Q: A tyrosine on a helix of the target, AgxP from Pantoea ananas, faces a phenylalanine and a histidine of a 75-residue minibinder.

The target sequence is: MKTLFLSVITLFFYTNASASEKVACIDNNVVQETYECINNEVNVVELSLNKEYQAAKKRINDVYSGSVKDRDEYLRVFTESQRSWLKYRDGDCELASMAAEKNSDASMAYRRICVADLDRERITKIKKVPYG

The starting binder is: SKMTPKELIDEAKKIIRENPEKFKTPEGVEEIIEAIQKLIEEYEDEATEENKEMKEAIEFLFFLIHLARRVIASL

Modelled complex:
Amino acid sequence: MKTLFLSVITLFFYTNASASEKVACIDNNVVQETYECINNEVNVVELSLNKEYQAAKKRINDVYSGSVKDRDEYLRVFTESQRSWLKYRDGDCELASMAAEKNSDASMAYRRICVADLDRERITKIKKVPYG
Amino acid sequence: SKMTPKELIDEAKKIIRENPEKFKTPEGVEEIIEAIQKLIEEYEDEATEENKEMKEAIEFLFFLIHLARRVIASL
Repeated sequence: MKTLFLSVITLFFYTNASASEKVACIDNNVVQETYECINNEVNVVELSLNKEYQAAKKRINDVYSGSVKDRDEYLRVFTESQRSWLKYRDGDCELASMAAEKNSDASMAYRRICVADLDRERITKIKKVPYG
Repeated sequence: SKMTPKELIDEAKKIIRENPEKFKTPEGVEEIIEAIQKLIEEYEDEATEENKEMKEAIEFLFFLIHLARRVIASL
């Protein structure tokens, strides 16, 4: 009963960026549940990043509806920017994983929470695309 | 007597669960971090290659401190 309730509460916090100020995932009863909670949080944020990326491409199409050439060039640069950012993110989160022993559950948890943190920052930035 | 790895994890989580009000201020969260750090200090000598479960428990306690510091950043 308590474990199911805590899982539902975690879901609520993922739908609101300001609600993430709460103690997410920290008060689970067992180690596996804490790491599982982190993975679920990251999966939700990854879906949000992909959704916002697609929304940004739609906004670009709308802004350039009258100029196919300019639209295609902006989209090309935006796509390249996102690909480069993903490489940066993965490198930074590799460094974060080094806070624990290589290939440990803790090392993966550090990596995964780093991914979520950087994804949230990126979501904020790409919500202002184009020209934001 | 010394705690088992499972009991150590349970004790660290109990410290968090019993003090929800401390998570409303950076100072309160620092008190929680200090309590967990004392547990780590007491048991880290037992976190050897021959005692992998204690090693994993200590790594988990460090991760809990990391999560607590993220709460401070959000306050």

How do the two meet?

A: Every structure and outcome here is a computational prediction, and none comes from an assay. That tyrosine is the target's Y110. Binder helix 4 lies against it and nearby hydrophobic residues, reaching target E101 toward one end and D117 toward the other. Binder helix 1 meets the target from I26 to T34. Each design makes swaps in the parent sequence, meaning the best binder so far.

Q: What does F63Y do?

A: Binder F63, on helix 4, sits against target Y35, I38, A109 and Y110. The predicted effect is negative. No reliable bound structure emerges, but the added hydroxyl is probably costly to bury in such nonpolar surroundings.

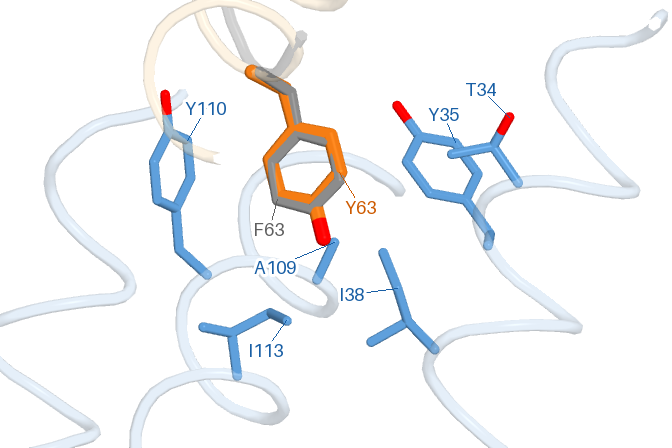
F63Y is shown with the old side chain gray, the new one orange, and target residues including Y35, I38 and Y110 blue. Throughout, dashed lines are the polar contacts of just the one model drawn; the discussion ignores those that don't recur across predictions.

Q: And F63P with L67E?

A: These replace the same ring and a helix 4 leucine that touches target I26. Together they have a negative predicted effect, and the binder's placement is uncertain. Proline can disrupt a helix and glutamate brings charge to a hydrophobic contact, so either could be responsible.

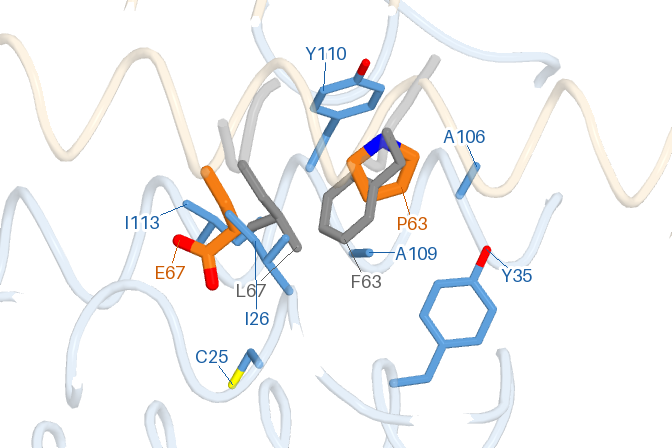
F63P and L67E appear with target I26, Y35 and Y110.

Q: What about F62Y with F63K?

A: Binder F62 only grazes target Y110, while F63 occupies the hydrophobic patch. The predicted effect is strongly negative, with no dependable model of the complex. Burying lysine's charge is a plausible cause, though the swaps are not separated.

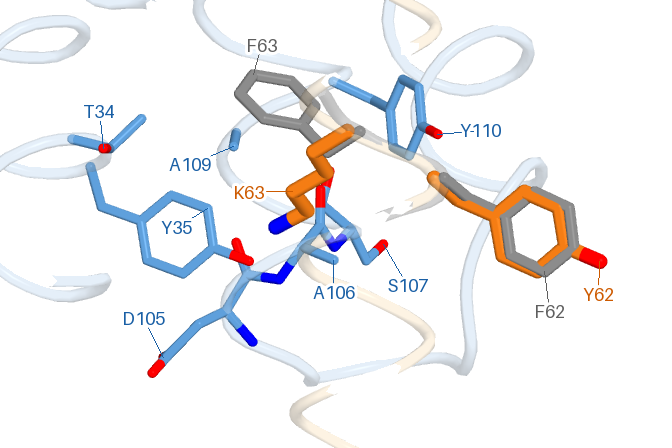
F62Y and F63K are laid onto the earlier design's pose, beside target Y35, A109 and Y110.

Q: Does F62V matter on its own?

A: It removes the ring that brushes target Y110, and the predicted effect is neutral. Valine brushes Y110 too, while binder R70 loses its contact with target I113. Position 62 seems peripheral, and the parent sequence stays.

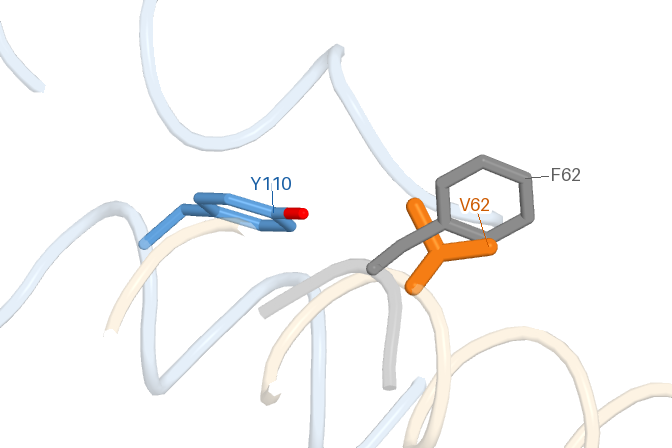
F62V is shown beside target Y110.

Q: How does L67V fare?

A: Binder L67 rests on target I26, and shortening it has a negative predicted effect. The binder cannot be placed with confidence. Valine may not reach far enough, and it also suits helices less well than leucine.

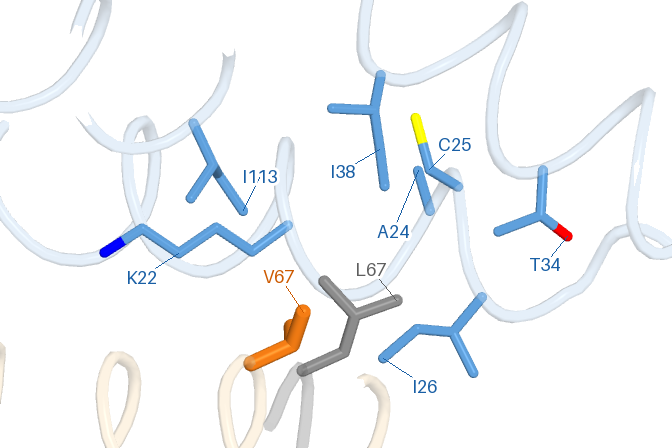
L67V appears with target C25, I26, I38 and I113.

Q: What about I9L and D10T, on helix 1?

A: Binder I9 lies against target V31, and D10 just reaches target N29. The predicted effect is neutral, so neither is kept. L9 holds the same contact and T10 has no consistent partner, which suggests some tolerance here.

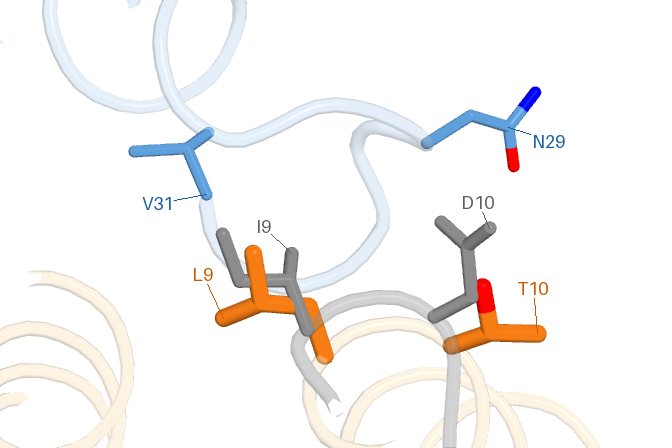
I9L and D10T are shown with target N29 and V31.

Q: What happens with E59F?

A: Binder E59, on helix 4, hydrogen bonds to the backbone of target E101, despite lying near its negative charge. The predicted effect is negative, and the bound arrangement is unresolved. Losing that bond may cost more than relieving the repulsion gains.

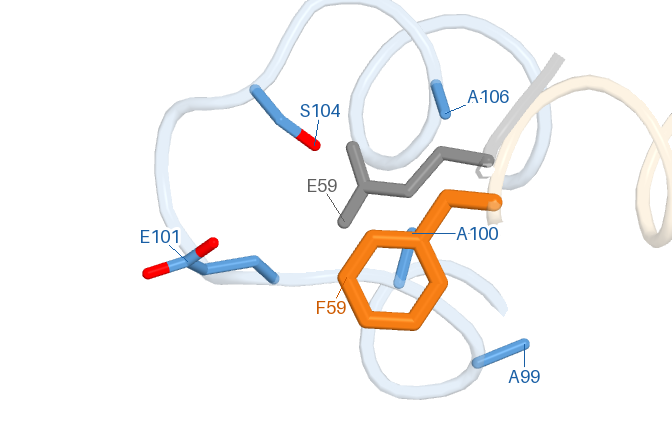
E59F appears with target A100, E101 and S104.

Q: And R70V?

A: Binder R70, late in helix 4, leans on target I113 and forms a salt bridge with target D117, near the target's positive R120. Here too the predicted effect is negative. There is no trustworthy structure, but valine lacks the reach and charge that the bridge presumably needs.

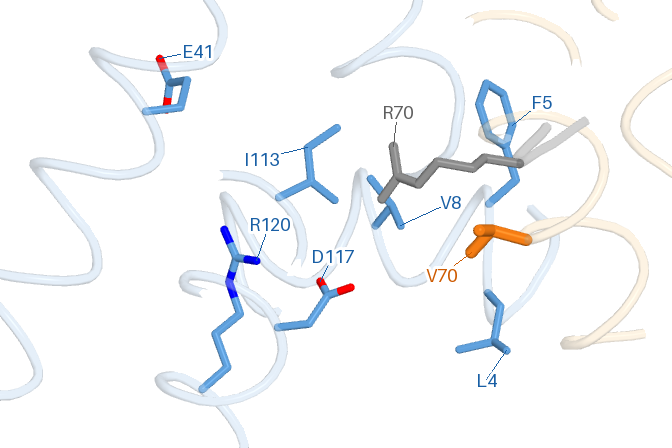
R70V is shown with target I113, D117 and R120.

Q: What does F63L do?

A: It replaces the ring lying among target Y35, I38, A109 and Y110. The predicted effect is positive, and this design becomes the parent sequence. L63 keeps all those contacts except I38, and its backbone hydrogen bonds to target Y110. Binder H66 now reaches target I113. A smaller nonpolar side chain may let the helix settle more snugly.

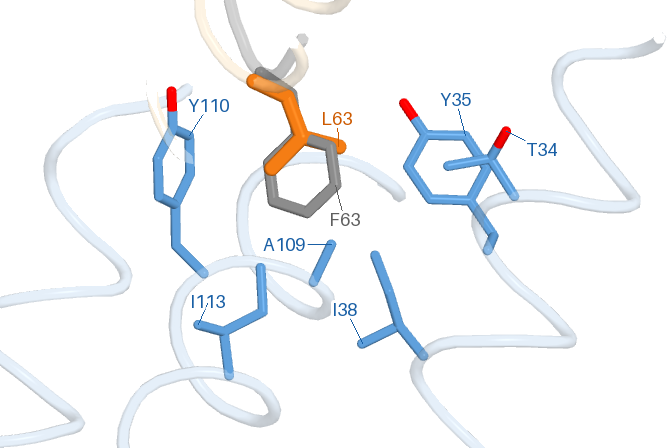
F63L appears with target Y35, A109, Y110 and I113.

Q: What about K55R?

A: Binder K55, on helix 4, forms a salt bridge with target E101. The swap has a positive predicted effect and is carried forward. R55 keeps the bridge, while binder E59 gains packing against target E101 and a hydrogen bond to target S104. Arginine's broader charged group may help seat this loop.

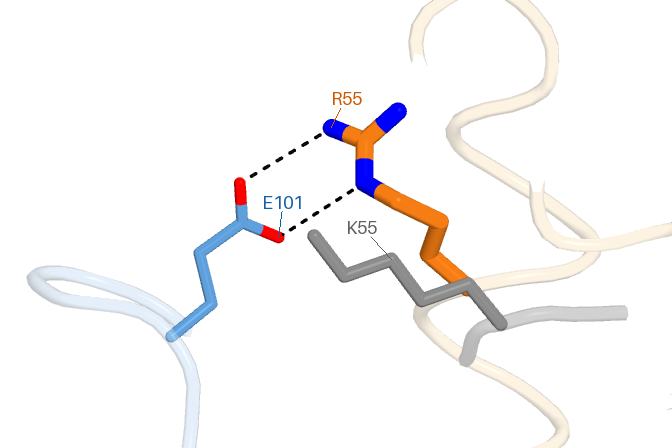
K55R is shown beside target E101.

Q: How does R17F fare?

A: In this parent sequence, binder R17 on helix 1 only skims target N29. The predicted effect is neutral, and arginine stays. The phenylalanine packs against N29, but probably gains little from so polar a partner.

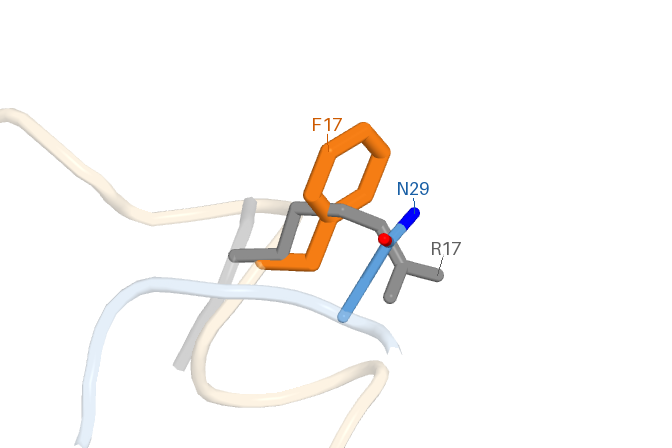
R17F is shown beside target N29.

Q: And K13L with F62R?

A: Binder K13, on helix 1, touches target N29 and V30, and hydrogen bonds to the target's T34 and V30 backbone. Binder F62 grazes target Y110. The pair's predicted effect is positive, and both join the parent sequence. L13 rests on V30 without those bonds, and R62 still only grazes Y110. Leucine may be easier to bury than lysine, but neither swap can take the credit alone.

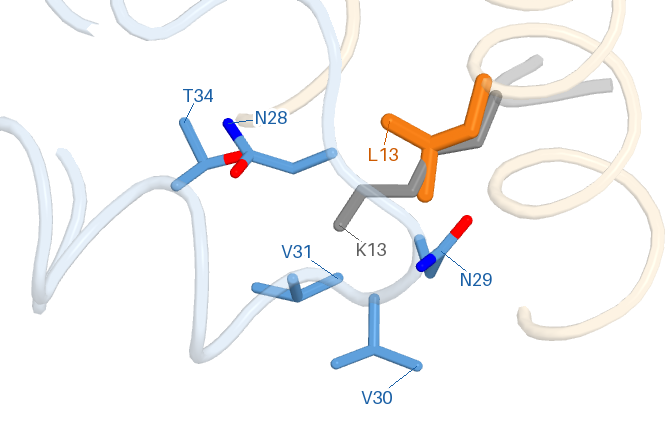
K13L appears with target N29, V30 and T34.

Q: What does R17F do in this background?

A: Binder R17 now lightly touches target D27, N28 and N29. This time the predicted effect is negative. F17 only skims N29, and binder I16 loses its contact with target D27. With K13 gone, a polar residue beside this loop may matter more, though such light contacts leave that unclear.

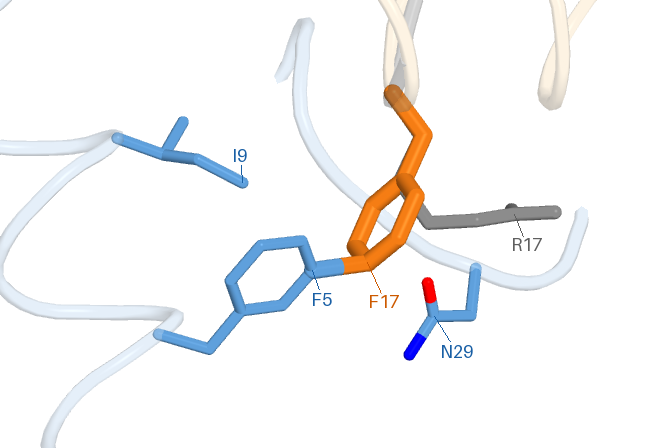
R17F is shown near target N29, with the old binder laid onto the new pose.

Q: What about A68S?

A: Binder A68, on helix 4, makes marginal contact with target I26. The predicted effect is neutral, so the swap is not kept. Serine is just as marginal, and binder I16 again loses target D27, suggesting that this contact is dispensable.

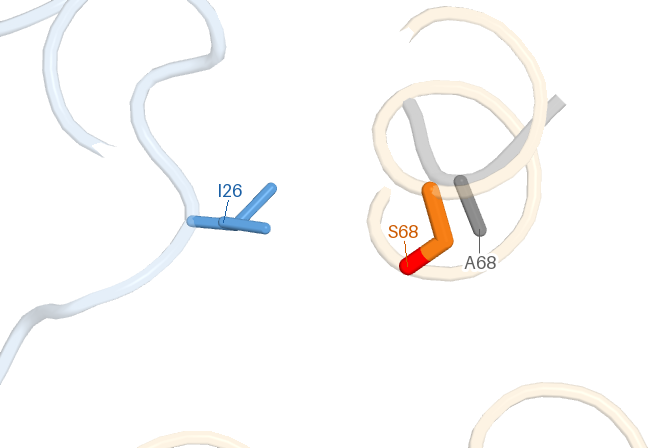
A68S is shown beside target I26.

Q: And L64I with H66V?

A: On helix 4, binder L64 now only brushes target I26, while H66 lies against target Y110 and I113. The design's predicted effect is negative. I64 packs against I26 and binder L67 gains target C25, but V66 keeps only Y110. Losing I113 may outweigh those gains, or two beta-branched residues may strain the helix.

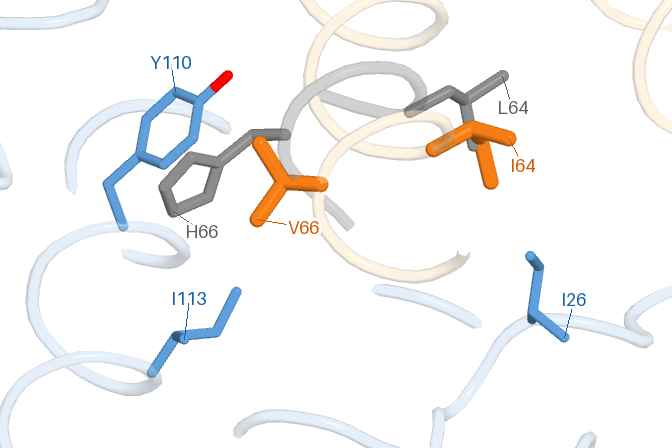
L64I and H66V appear with target I26, Y110 and I113.

Q: What happens with L13S and E59Y?

A: Binder L13 rests on target V30, and E59 lies against target A100 and E101, bonding to the latter's backbone. The predicted effect is negative. S13 merely skims target N28 and N29, and Y59 keeps the packing without the bond. Either loss could be the cause, even though binder R17 gains a hydrogen bond to target N29.

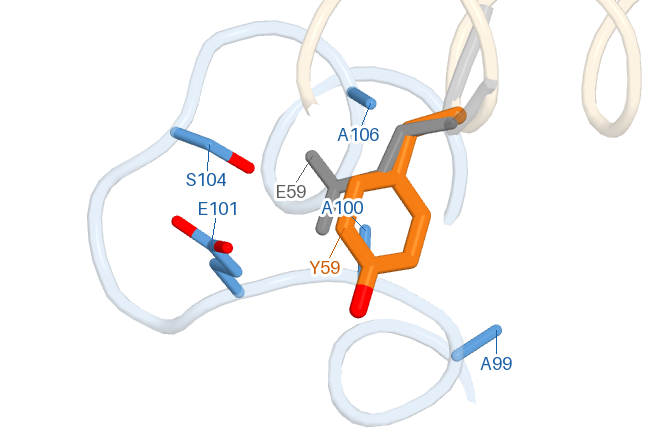
E59Y is shown with target A100, E101 and S104.

Q: How does L63Y fare?

A: Binder L63 sits against target Y35, A109 and Y110. The predicted effect is strongly negative. Tyrosine adds target I38 and I113 and bonds to the target's A109 backbone, while the backbone bond to Y110 disappears. The extra contacts do not explain the result, which may reflect crowding or the cost of burying a hydroxyl.

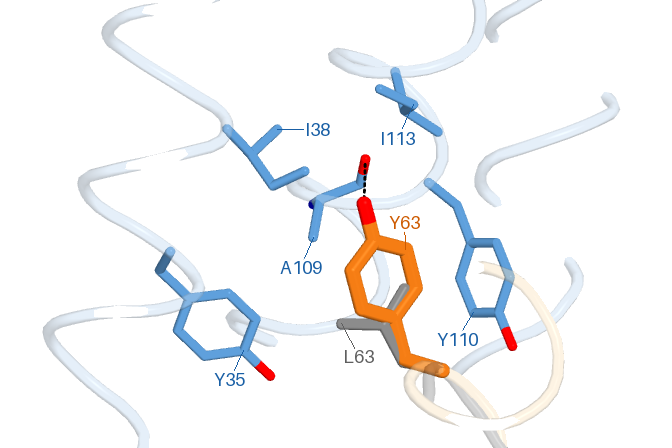
L63Y appears with target Y35, I38, A109, Y110 and I113.

Q: What about F23L with A68L?

A: Binder F23, on helix 2, packs against target I26, which A68 just reaches. The predicted effect is positive, and both swaps are kept. Each leucine meets I26 much as its predecessor does. Binder R17 gains a bond to the target's N28 backbone, binder R70 nears the target's positive K22, and binder I16 loses target D27. These contacts offer no clear reason, though the binder's own packing may improve.

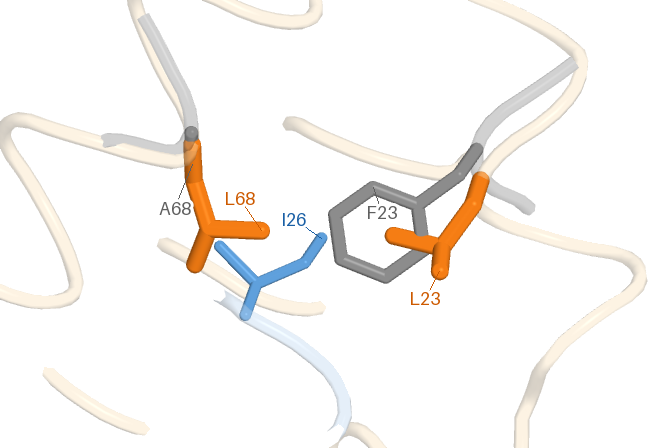
F23L and A68L are shown with target I26.

Q: Which design is best overall?

A: That one, carrying K13L, F23L, K55R, F62R, F63L and A68L. Against the start, the predicted effect is strongly positive, and the interface is modelled with confidence.

Its sequence is: SKMTPKELIDEALKIIRENPEKLKTPEGVEEIIEAIQKLIEEYEDEATEENKEMREAIEFLRLLIHLLRRVIASL

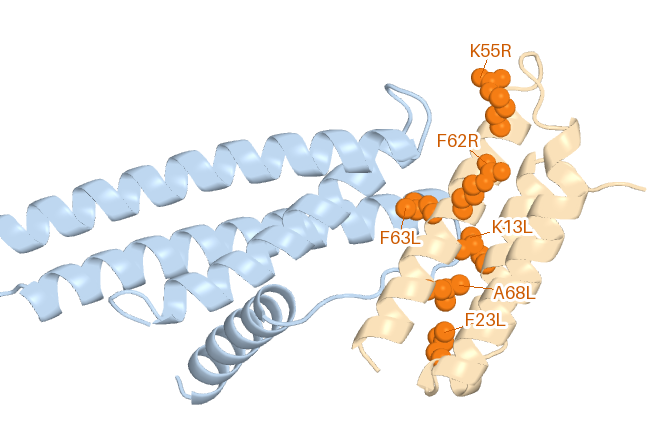
The whole final complex shows the target pale blue and the binder pale orange, with side chains that differ from the start as orange spheres.

Q: What does this target want from a binder?

A: The predictions favor a hydrophobic center on helix 4, with leucine at binder position 63 against target Y35, A109 and Y110, and leucine at 67 reaching target I26, I38 and I113. Binder F60 covers target V31, T34 and Y35, though no design varies it, and binder H66 spans target Y110 and I113.

On either side they favor charged residues: arginine at 55 for target E101, glutamate at 59 for that loop's backbone and S104, and arginine at 70 for target D117. Along the other loop they favor binder R17 near target N28, with leucines at 13 and 23 against target V30 and I26, though the support for those leucines comes only from paired swaps.

They disfavor tyrosine at 63, and probably lysine or proline there, along with aromatic residues at 59 and valine at 67 or 70.